Scientist: The target is NirD, the small subunit of a nitrite reductase from an unclassified Neptuniibacter, and the binder is an antibody Fv.

Target sequence: MTTIDSNAEWIDLCSKNDLIPHSGVAAMHEGQQIALFYIPEYENEIFAVGNNDPFSGSNVLSRGLIGDLQGEPMVASPLYKQHFSLSSGACIEEPDVSVPVWPARFVDDQVQIML

Starting design: VH: QVQLVQSGAEVKKPGSSVKVSCKASGGIFSDSIYSWVRQAPGQGLEWMGWISPALDLTNYAQKFQGRVIITADESSNTAYMELNSLKSEDTAVYYCAKEENNFTFDPDDSGSGALDIWGQGTMVTVSS VL: DIVLTQTPLSLPVSLGDQASISCRSSQSFKFKFFGKNLHWYLQKPGQSPKLLIYKVSNRASGVPDRFSGSGSGTDFTLKISRVEAEDLGVYFCSQLGEGYRTTFGAGTKLELK

Modelled complex:
């Protein structure tokens, strides 16, 4: 059983106006580079994952191809197309590899994530 | 039909630099990754690095790290390779080559590093 | 990082012979999908290399079906079922490895006896 940090808080990361539907943007928070994806068709609408492609070490996932595999929102890295779940961070091509994910939401006109 | 046309042969002195150009035509420049590969006389192929113009991102072979600079100019559809501090063992034919970087979302359509189009090569001779 | 070892380095043949060229990777990949990124090129005298086979076994456009690729893990093979004069030259394998860096084998010269 994993202990959950009870002090986790929602932080304001950027404006909703910084996002483009069906596209990713990169954001920075305290040295952490975060890829944000705005996909209005999903109930949650917004997803936050690490921007680092773990196969190359490059911060490029925000520039990836967005899609859906059987209801699972996904991003494919723009370099060599490894696929990561925007919900779980899991990689299809290498199931033991994942990227970080954070809960994300809109509050008023702000994008918030829980770090 | 994409074509890669390289700049002409060069003769250089040790200690100098060379910059070779590779102009792409017949496609969308940013849809590809461009690699530089050299071949010394009578020798095999040696990969030097690549550039993704779309991502403005480069990757270099460890042997050339610190000596090679690969750039791209999207306005002229041209990739460049600059090699500094030339030595006689840098005498080689320098090729540019490309691979596709515009794949669909389909998990079965992943990148591979396959260099499907090659330039004609540029002979660089380093001698005193 | 990886070393690709090709054998033989020289392969003398008569026209019509079957030819087989081996490429072996020095290490298993941490990530299994890199194992499929093994490619073959032919360089004829005075020409640039041309892609023959990509992702182990897929023929590039315009490549005759007498060329076939196979292999898995660290061991890969290019076969030519019936060598023709236009097949003579130097064959290179390459692999996209970790860090998305490419390595070439040293080459195999296919030449007439």
């Amino acid at each position: 059983m994993t202990t959950i940090d009870s002090n986790a808080e929602w932080i304001d990361l950027c404006s909703k106006n910084d996002l483009i539907p069906h596209s990713g943007v990169a954001a920075m928070h305290e040295g952490q580079q975060i890829a944000l994806f705005y996909i209005p068709e999903y109930e949650n609408e917004i997803f936050a994952v690490g921007n680092n492609d773990p196969f190359s070490g490059s911060n490029v996932l925000s520039r990836g191809l967005i899609g859906d595999l059987q209801g699972e929102p996904m991003v494919a890295s723009p370099l060599y197309k490894q696929h990561f779940s925007l919900s779980s961070g899991a990689c299809i091509e290498e199931p033991d590899v994942s990227v970080p994910v954070w809960p994300a939401r809109f509050v008023d006109d702000q994008v918030q994530i829980m770090l | 039909q994409v074509q890669l046309v390289q700049s002409g042969a060069e003769v250089k002195k040790p200690g100098s630099s060379v910059k070779v150009s590779c102009k792409a035509s017949g496609g969308i420049f940013s849809d590809s990754i461009y690699s530089w590969v050299r071949q010394a006389p009578g020798q095999g192929l040696e990969w030097m690095g690549w550039i993704s113009p779309a991502l403005d991102l480069t990757n270099y072979a460890q042997k050339f790290q610190g000596r090679v600079i690969i750039t791209a100019d999207e306005s002229s559809n041209t990739a460049y390779m600059e090699l500094n501090s030339l030595k006689s063992e840098d005498t080689a034919v320098y090729y540019c080559a490309k691979e596709e970087n515009n794949f669909t979302f389909d998990p079965d359509d992943s990148g591979s590093g396959a260099l499907d189009i090659w330039g004609q090569g540029t002979m660089v001779t380093v001698s005193s | 990082d990886i070393v690709l070892t090709q054998t033989p380095l020289s392969l003398p043949v008569s026209l019509g012979d079957q030819a087989s060229i081996s490429c072996r990777s020095s290490q298993s990949f941490k990530f299994k999908f890199f194992g499929k990124n093994l490619h073959w090129y032919l360089q004829k005298p005075g020409q640039s290399p041309k892609l023959l086979i990509y992702k182990v076994s897929n023929r590039a456009s315009g490549v005759p079906d007498r060329f076939s690729g196979s292999g898995s893990g660290t061991d890969f093979t290019l076969k030519i079922s019936r060598v023709e004069a236009e097949d003579l030259g130097v064959y290179f394998c390459s692999q996209l490895g970790e860090g998305y860096r490419t390595t070439f084998g040293a080459g195999t010269k296919l030449e007439l006896k």

How does it sit?

Colleague: All structures and outcomes here are model predictions, untested by experiment. Numbering runs sequentially along each chain; binder residues carry HC (heavy chain) or LC (light chain), and unmarked residues are the target's.

In CDR-H3, HC Phe105 lies across a largely nonpolar strand surface formed by Leu65, Ile66, Gly67, Leu69, Met74, Ala76 and His83. From CDR-H2, HC Leu55 rests against Arg63, Pro78 and Leu79. Both chains surround Tyr80, which hydrogen-bonds to HC Glu99 and, backbone to backbone, to HC Gly111. CDR-L1 meets Phe55, Gln82 and Glu94.

Scientist: What does LC Gly99Asn do in CDR-L3?

Colleague: It comes out behind the starting design in the prediction. The glycine only grazes Phe55, and asparagine finds no lasting partner. Small gains elsewhere accompany the loss of HC Leu57's contact with Leu79. The contacts explain little; perhaps this loop needs glycine's flexibility.

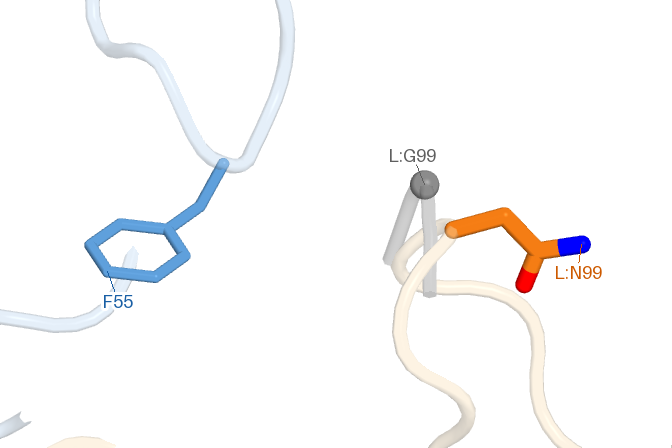
LC Gly99Asn near Phe55, with the old side chain in gray, the new in orange and target residues in blue. Throughout, dashed lines are the polar contacts of just the one model drawn; only those that persist from model to model count as bonds in the text.

Scientist: And HC Phe105Asn?

Colleague: Computed binding goes down. Asparagine keeps the backbone hydrogen bond to His83 but gives up all the ring's packing, probably because it is too small and polar for this surface. Tyr80 also trades HC Ile33 and HC Glu99 for light-chain partners.

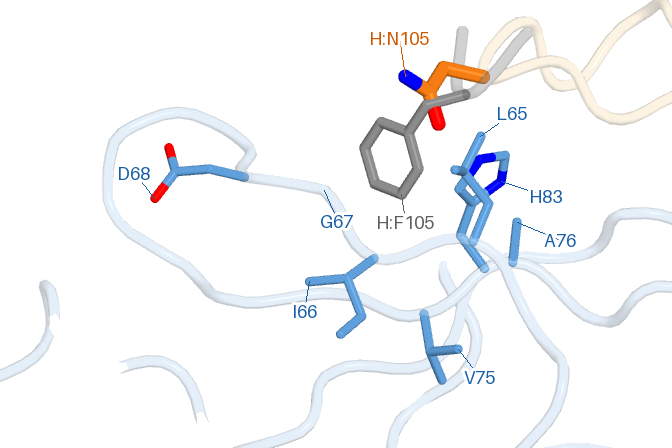
HC Phe105Asn with Leu65, Ile66, Gly67, Ala76 and His83.

Scientist: What about HC Asp109Pro, further along CDR-H3?

Colleague: That is computed to be unfavorable. Aspartate just brushes Lys81, and proline makes no consistent contact. The backbone hydrogen bond between HC Gly111 and Tyr80 disappears, suggesting that proline's rigid ring distorts the loop.

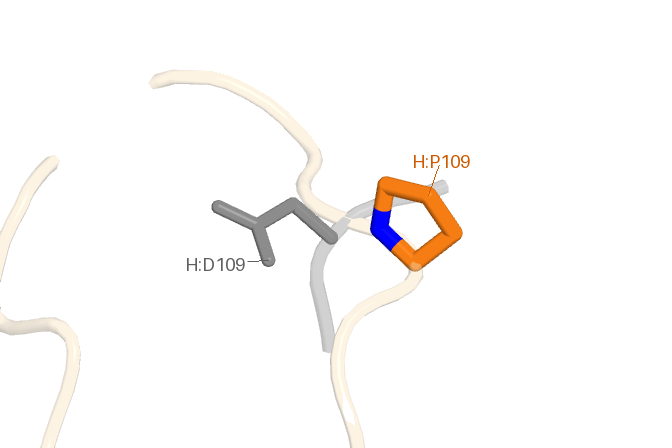
HC Asp109Pro, with the old binder overlaid on the new pose and no target residue close enough to draw.

Scientist: How does LC Phe33Trp fare in CDR-L1?

Colleague: Predicted binding is about unchanged. Phenylalanine lies against Gln82 and Glu94; tryptophan reaches Tyr80, Gln82 and Glu93, keeping the backbone hydrogen bond to Glu94. HC Ile33 loses touch with Tyr80, so the larger ring seems merely to redistribute contacts.

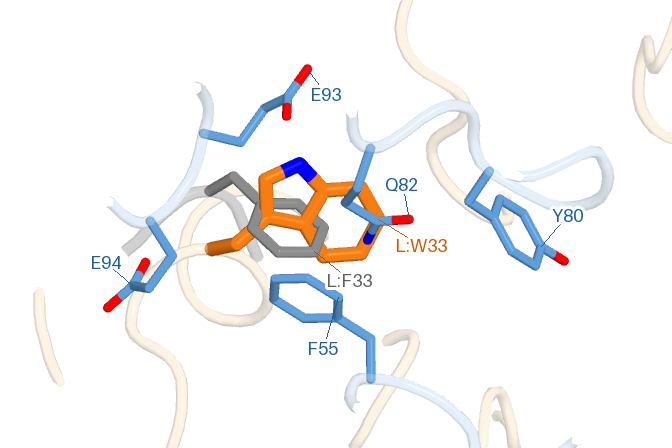
LC Phe33Trp among Phe55, Tyr80, Gln82, Glu93 and Glu94.

Scientist: And HC Phe105His?

Colleague: This variant is expected to be a weaker binder. Histidine touches Ile66 and hydrogen-bonds to its backbone, but loses the rest of phenylalanine's contacts. A polar ring apparently cannot replace broad hydrophobic coverage.

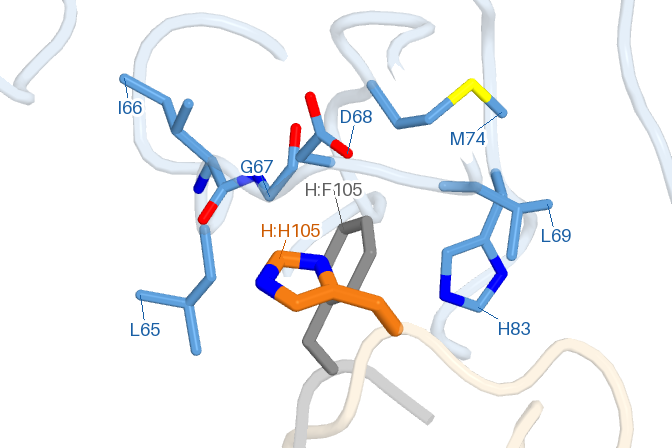
HC Phe105His beside Leu65, Ile66, Leu69, Met74 and His83.

Scientist: What happens with LC Phe33Gln?

Colleague: It comes out level in the prediction. Glutamine preserves the contacts with Gln82 and Glu94, adds one with Glu93 and hydrogen-bonds to Gln82, while HC Ala54 gains a backbone bond to Arg63. This polar site seems not to require a ring, though the new bonds bring no clear benefit.

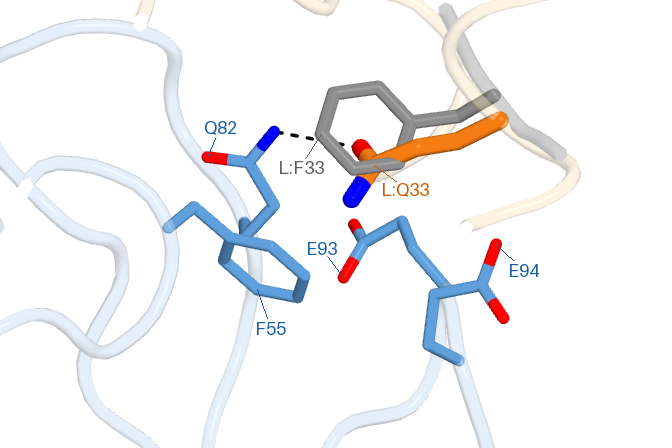
LC Phe33Gln with Phe55, Gln82, Glu93 and Glu94.

Scientist: And HC Leu55Gln in CDR-H2?

Colleague: It is expected to reduce affinity. Leucine fits against Arg63, Pro78 and Leu79, with a backbone hydrogen bond to Arg63. The variant cannot be placed reliably, so its contacts are unknown, but a polar amide may suit that proline and leucine poorly.

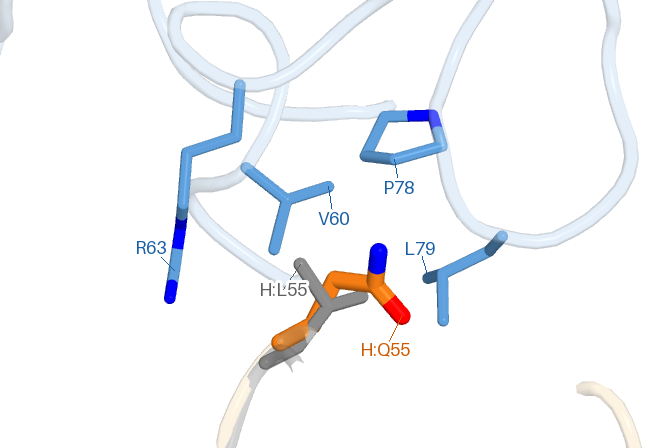
HC Leu55Gln overlaid on the earlier design's pose, near Val60, Arg63, Pro78 and Leu79.

Scientist: What does HC Thr104Gln change in CDR-H3?

Colleague: Computed binding holds roughly steady. Both residues hydrogen-bond to Lys81 through their backbone, which may explain the tolerance. Nearby, the backbone bond to His83 passes from HC Phe105 to HC Asp106, and HC Ser110 meets Lys81, while some packing against Leu69 and Leu79 is lost.

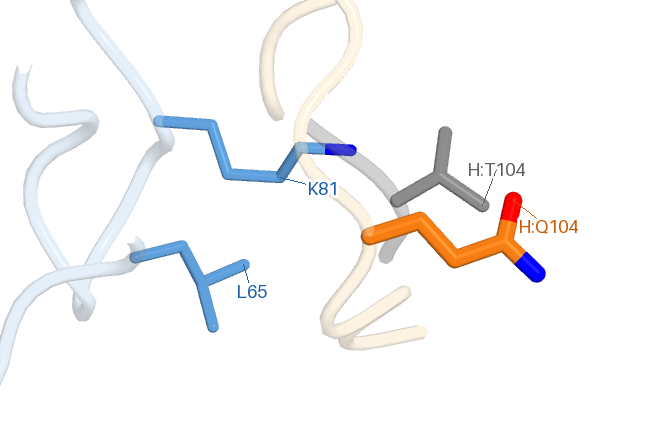
HC Thr104Gln beside Leu65 and Lys81.

Scientist: How about HC Phe105Val?

Colleague: Computed binding goes down sharply, and no dependable pose emerges. Valine is hydrophobic but short and branched, so it probably cannot span the surface from Leu65 to His83 as phenylalanine does. Taken with asparagine and histidine, this suggests that the site needs both size and nonpolar character.

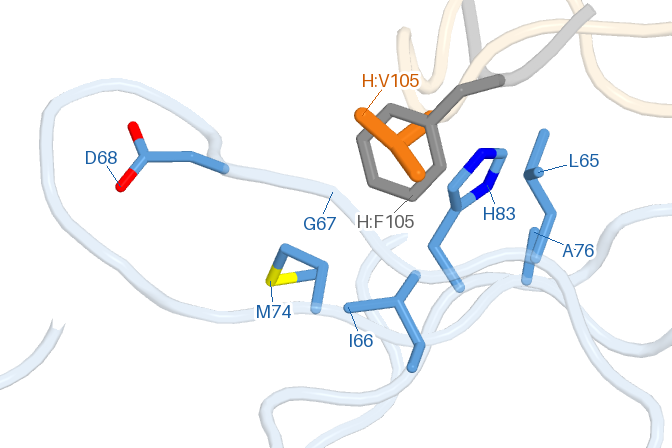
HC Phe105Val with Leu65, Ile66, Gly67, Met74, Ala76 and His83.

Scientist: And HC Ala54Leu in CDR-H2?

Colleague: It is computed to be about neutral. Alanine only skims Arg63. With leucine, the backbone hydrogen-bonds to that arginine, but the larger side chain finds no packing and so seems to add little.

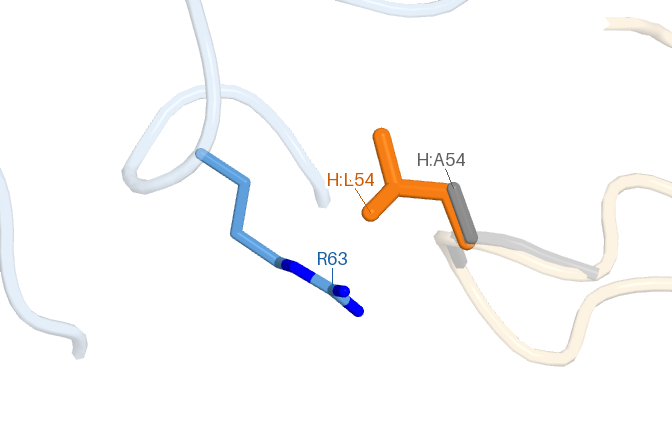
HC Ala54Leu next to Arg63.

Scientist: What about HC Leu55Glu?

Colleague: That falls behind in the prediction. Glutamate retains the Pro78 contact and the backbone bond to Arg63, and forms a salt bridge with Lys81, but no longer packs with Arg63 or Leu79. New contacts from HC Trp50 to Tyr80 and LC Lys32 to Glu94 do not compensate. As with glutamine, losing leucine's nonpolar fit is the likely cost.

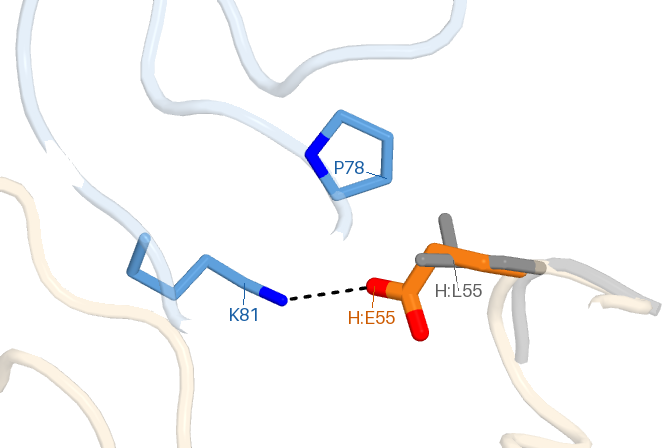
HC Leu55Glu with Pro78 and Lys81, the old binder overlaid on the new pose.

Scientist: And LC Phe33Glu?

Colleague: It is expected to leave affinity much the same. Glutamate swaps packing with Gln82 and Glu94 for Glu93, and brings its negative charge close to Glu94. The contacts don't explain why that is tolerated, though the backbone bond to Glu94 survives.

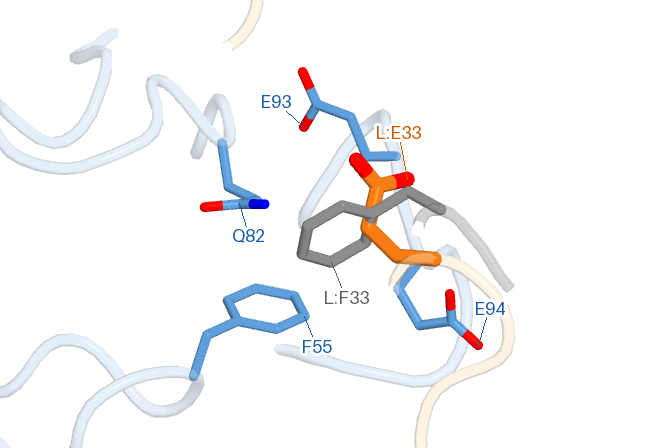
LC Phe33Glu near Phe55, Gln82, Glu93 and Glu94.

Scientist: What does LC Phe33His do?

Colleague: It is expected to enhance affinity, and this variant replaces the starting design as the current lead. Histidine keeps phenylalanine's contacts, adds packing against Phe55, and hydrogen-bonds through its side chain to both Gln82 and Glu94. Glutamine bonded to Gln82 without a gain, and tryptophan offered a ring without either side-chain bond, so the advantage plausibly comes from a compact ring that engages both polar partners.

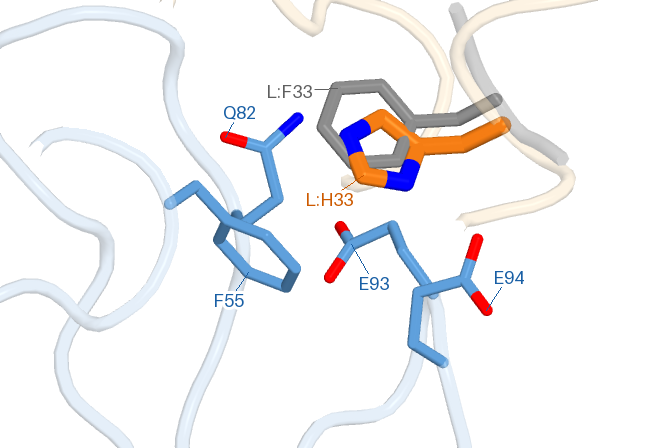
LC Phe33His among Phe55, Gln82, Glu93 and Glu94.

Scientist: And HC Glu100Ile in CDR-H3, added to the current lead?

Colleague: Computed binding goes up, so both substitutions are carried forward. Neither glutamate nor isoleucine makes sustained contact with the target, so the effect is presumably indirect. HC Pro107 now reaches Ile92, and HC Ser110 touches and hydrogen-bonds to Glu93. Meanwhile, the backbone bonds from HC Leu55 to Arg63 and HC Phe105 to His83 are lost, as is LC His33's packing against Glu94. Isoleucine may settle the loop differently, or removing a negative charge may ease the approach to the acidic Glu93 and Glu94.

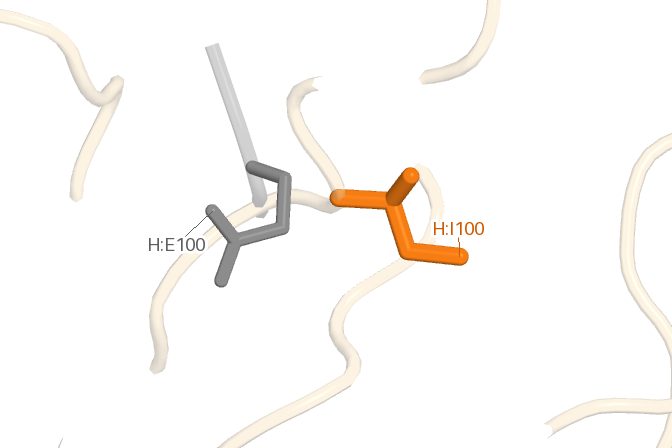
HC Glu100Ile, with no target residue close enough to draw.

Scientist: Which design is best overall?

Colleague: LC Phe33His + HC Glu100Ile. It is expected to be a much stronger binder than the starting design, and its interface is modelled with confidence.

Final design: VH: QVQLVQSGAEVKKPGSSVKVSCKASGGIFSDSIYSWVRQAPGQGLEWMGWISPALDLTNYAQKFQGRVIITADESSNTAYMELNSLKSEDTAVYYCAKEINNFTFDPDDSGSGALDIWGQGTMVTVSS VL: DIVLTQTPLSLPVSLGDQASISCRSSQSFKFKHFGKNLHWYLQKPGQSPKLLIYKVSNRASGVPDRFSGSGSGTDFTLKISRVEAEDLGVYFCSQLGEGYRTTFGAGTKLELK

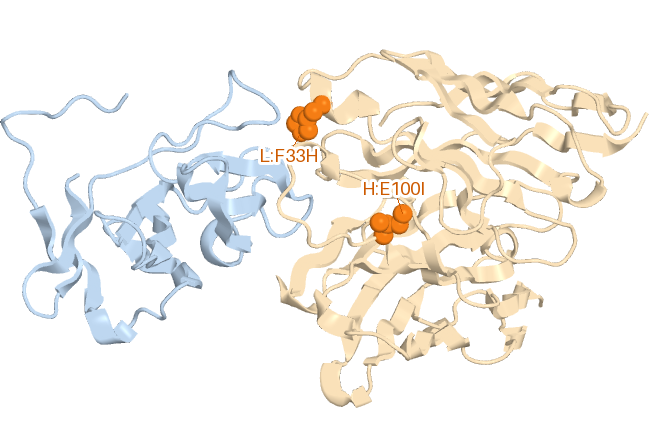
The whole final complex, with the target in pale blue, the binder in pale orange and the side chains that differ from the start as orange spheres.

Scientist: So what does this target want from a binder?

Colleague: The predictions favor a large nonpolar ring at HC 105, covering the strands around Leu65, Met74 and His83, and a hydrophobic side chain such as leucine at HC 55, against Pro78 and Leu79. In the best design, Tyr80 remains held by HC Ile33, HC Glu99, HC Gly111, LC Leu96 and LC Tyr100, though these positions are not varied. LC 33 tolerates diverse residues but does best with histidine, bonding to Gln82 and Glu94. HC 100 prefers isoleucine to glutamate despite lying outside the contact surface, while HC 54 and HC 104, which bond through their backbones, each accept a larger side chain without benefit.

The predictions argue against smaller or polar residues at HC 105, polar or charged ones at HC 55, proline at HC 109 and asparagine in place of LC Gly99. Above all, they disfavor trading broad nonpolar packing for an isolated hydrogen bond or salt bridge.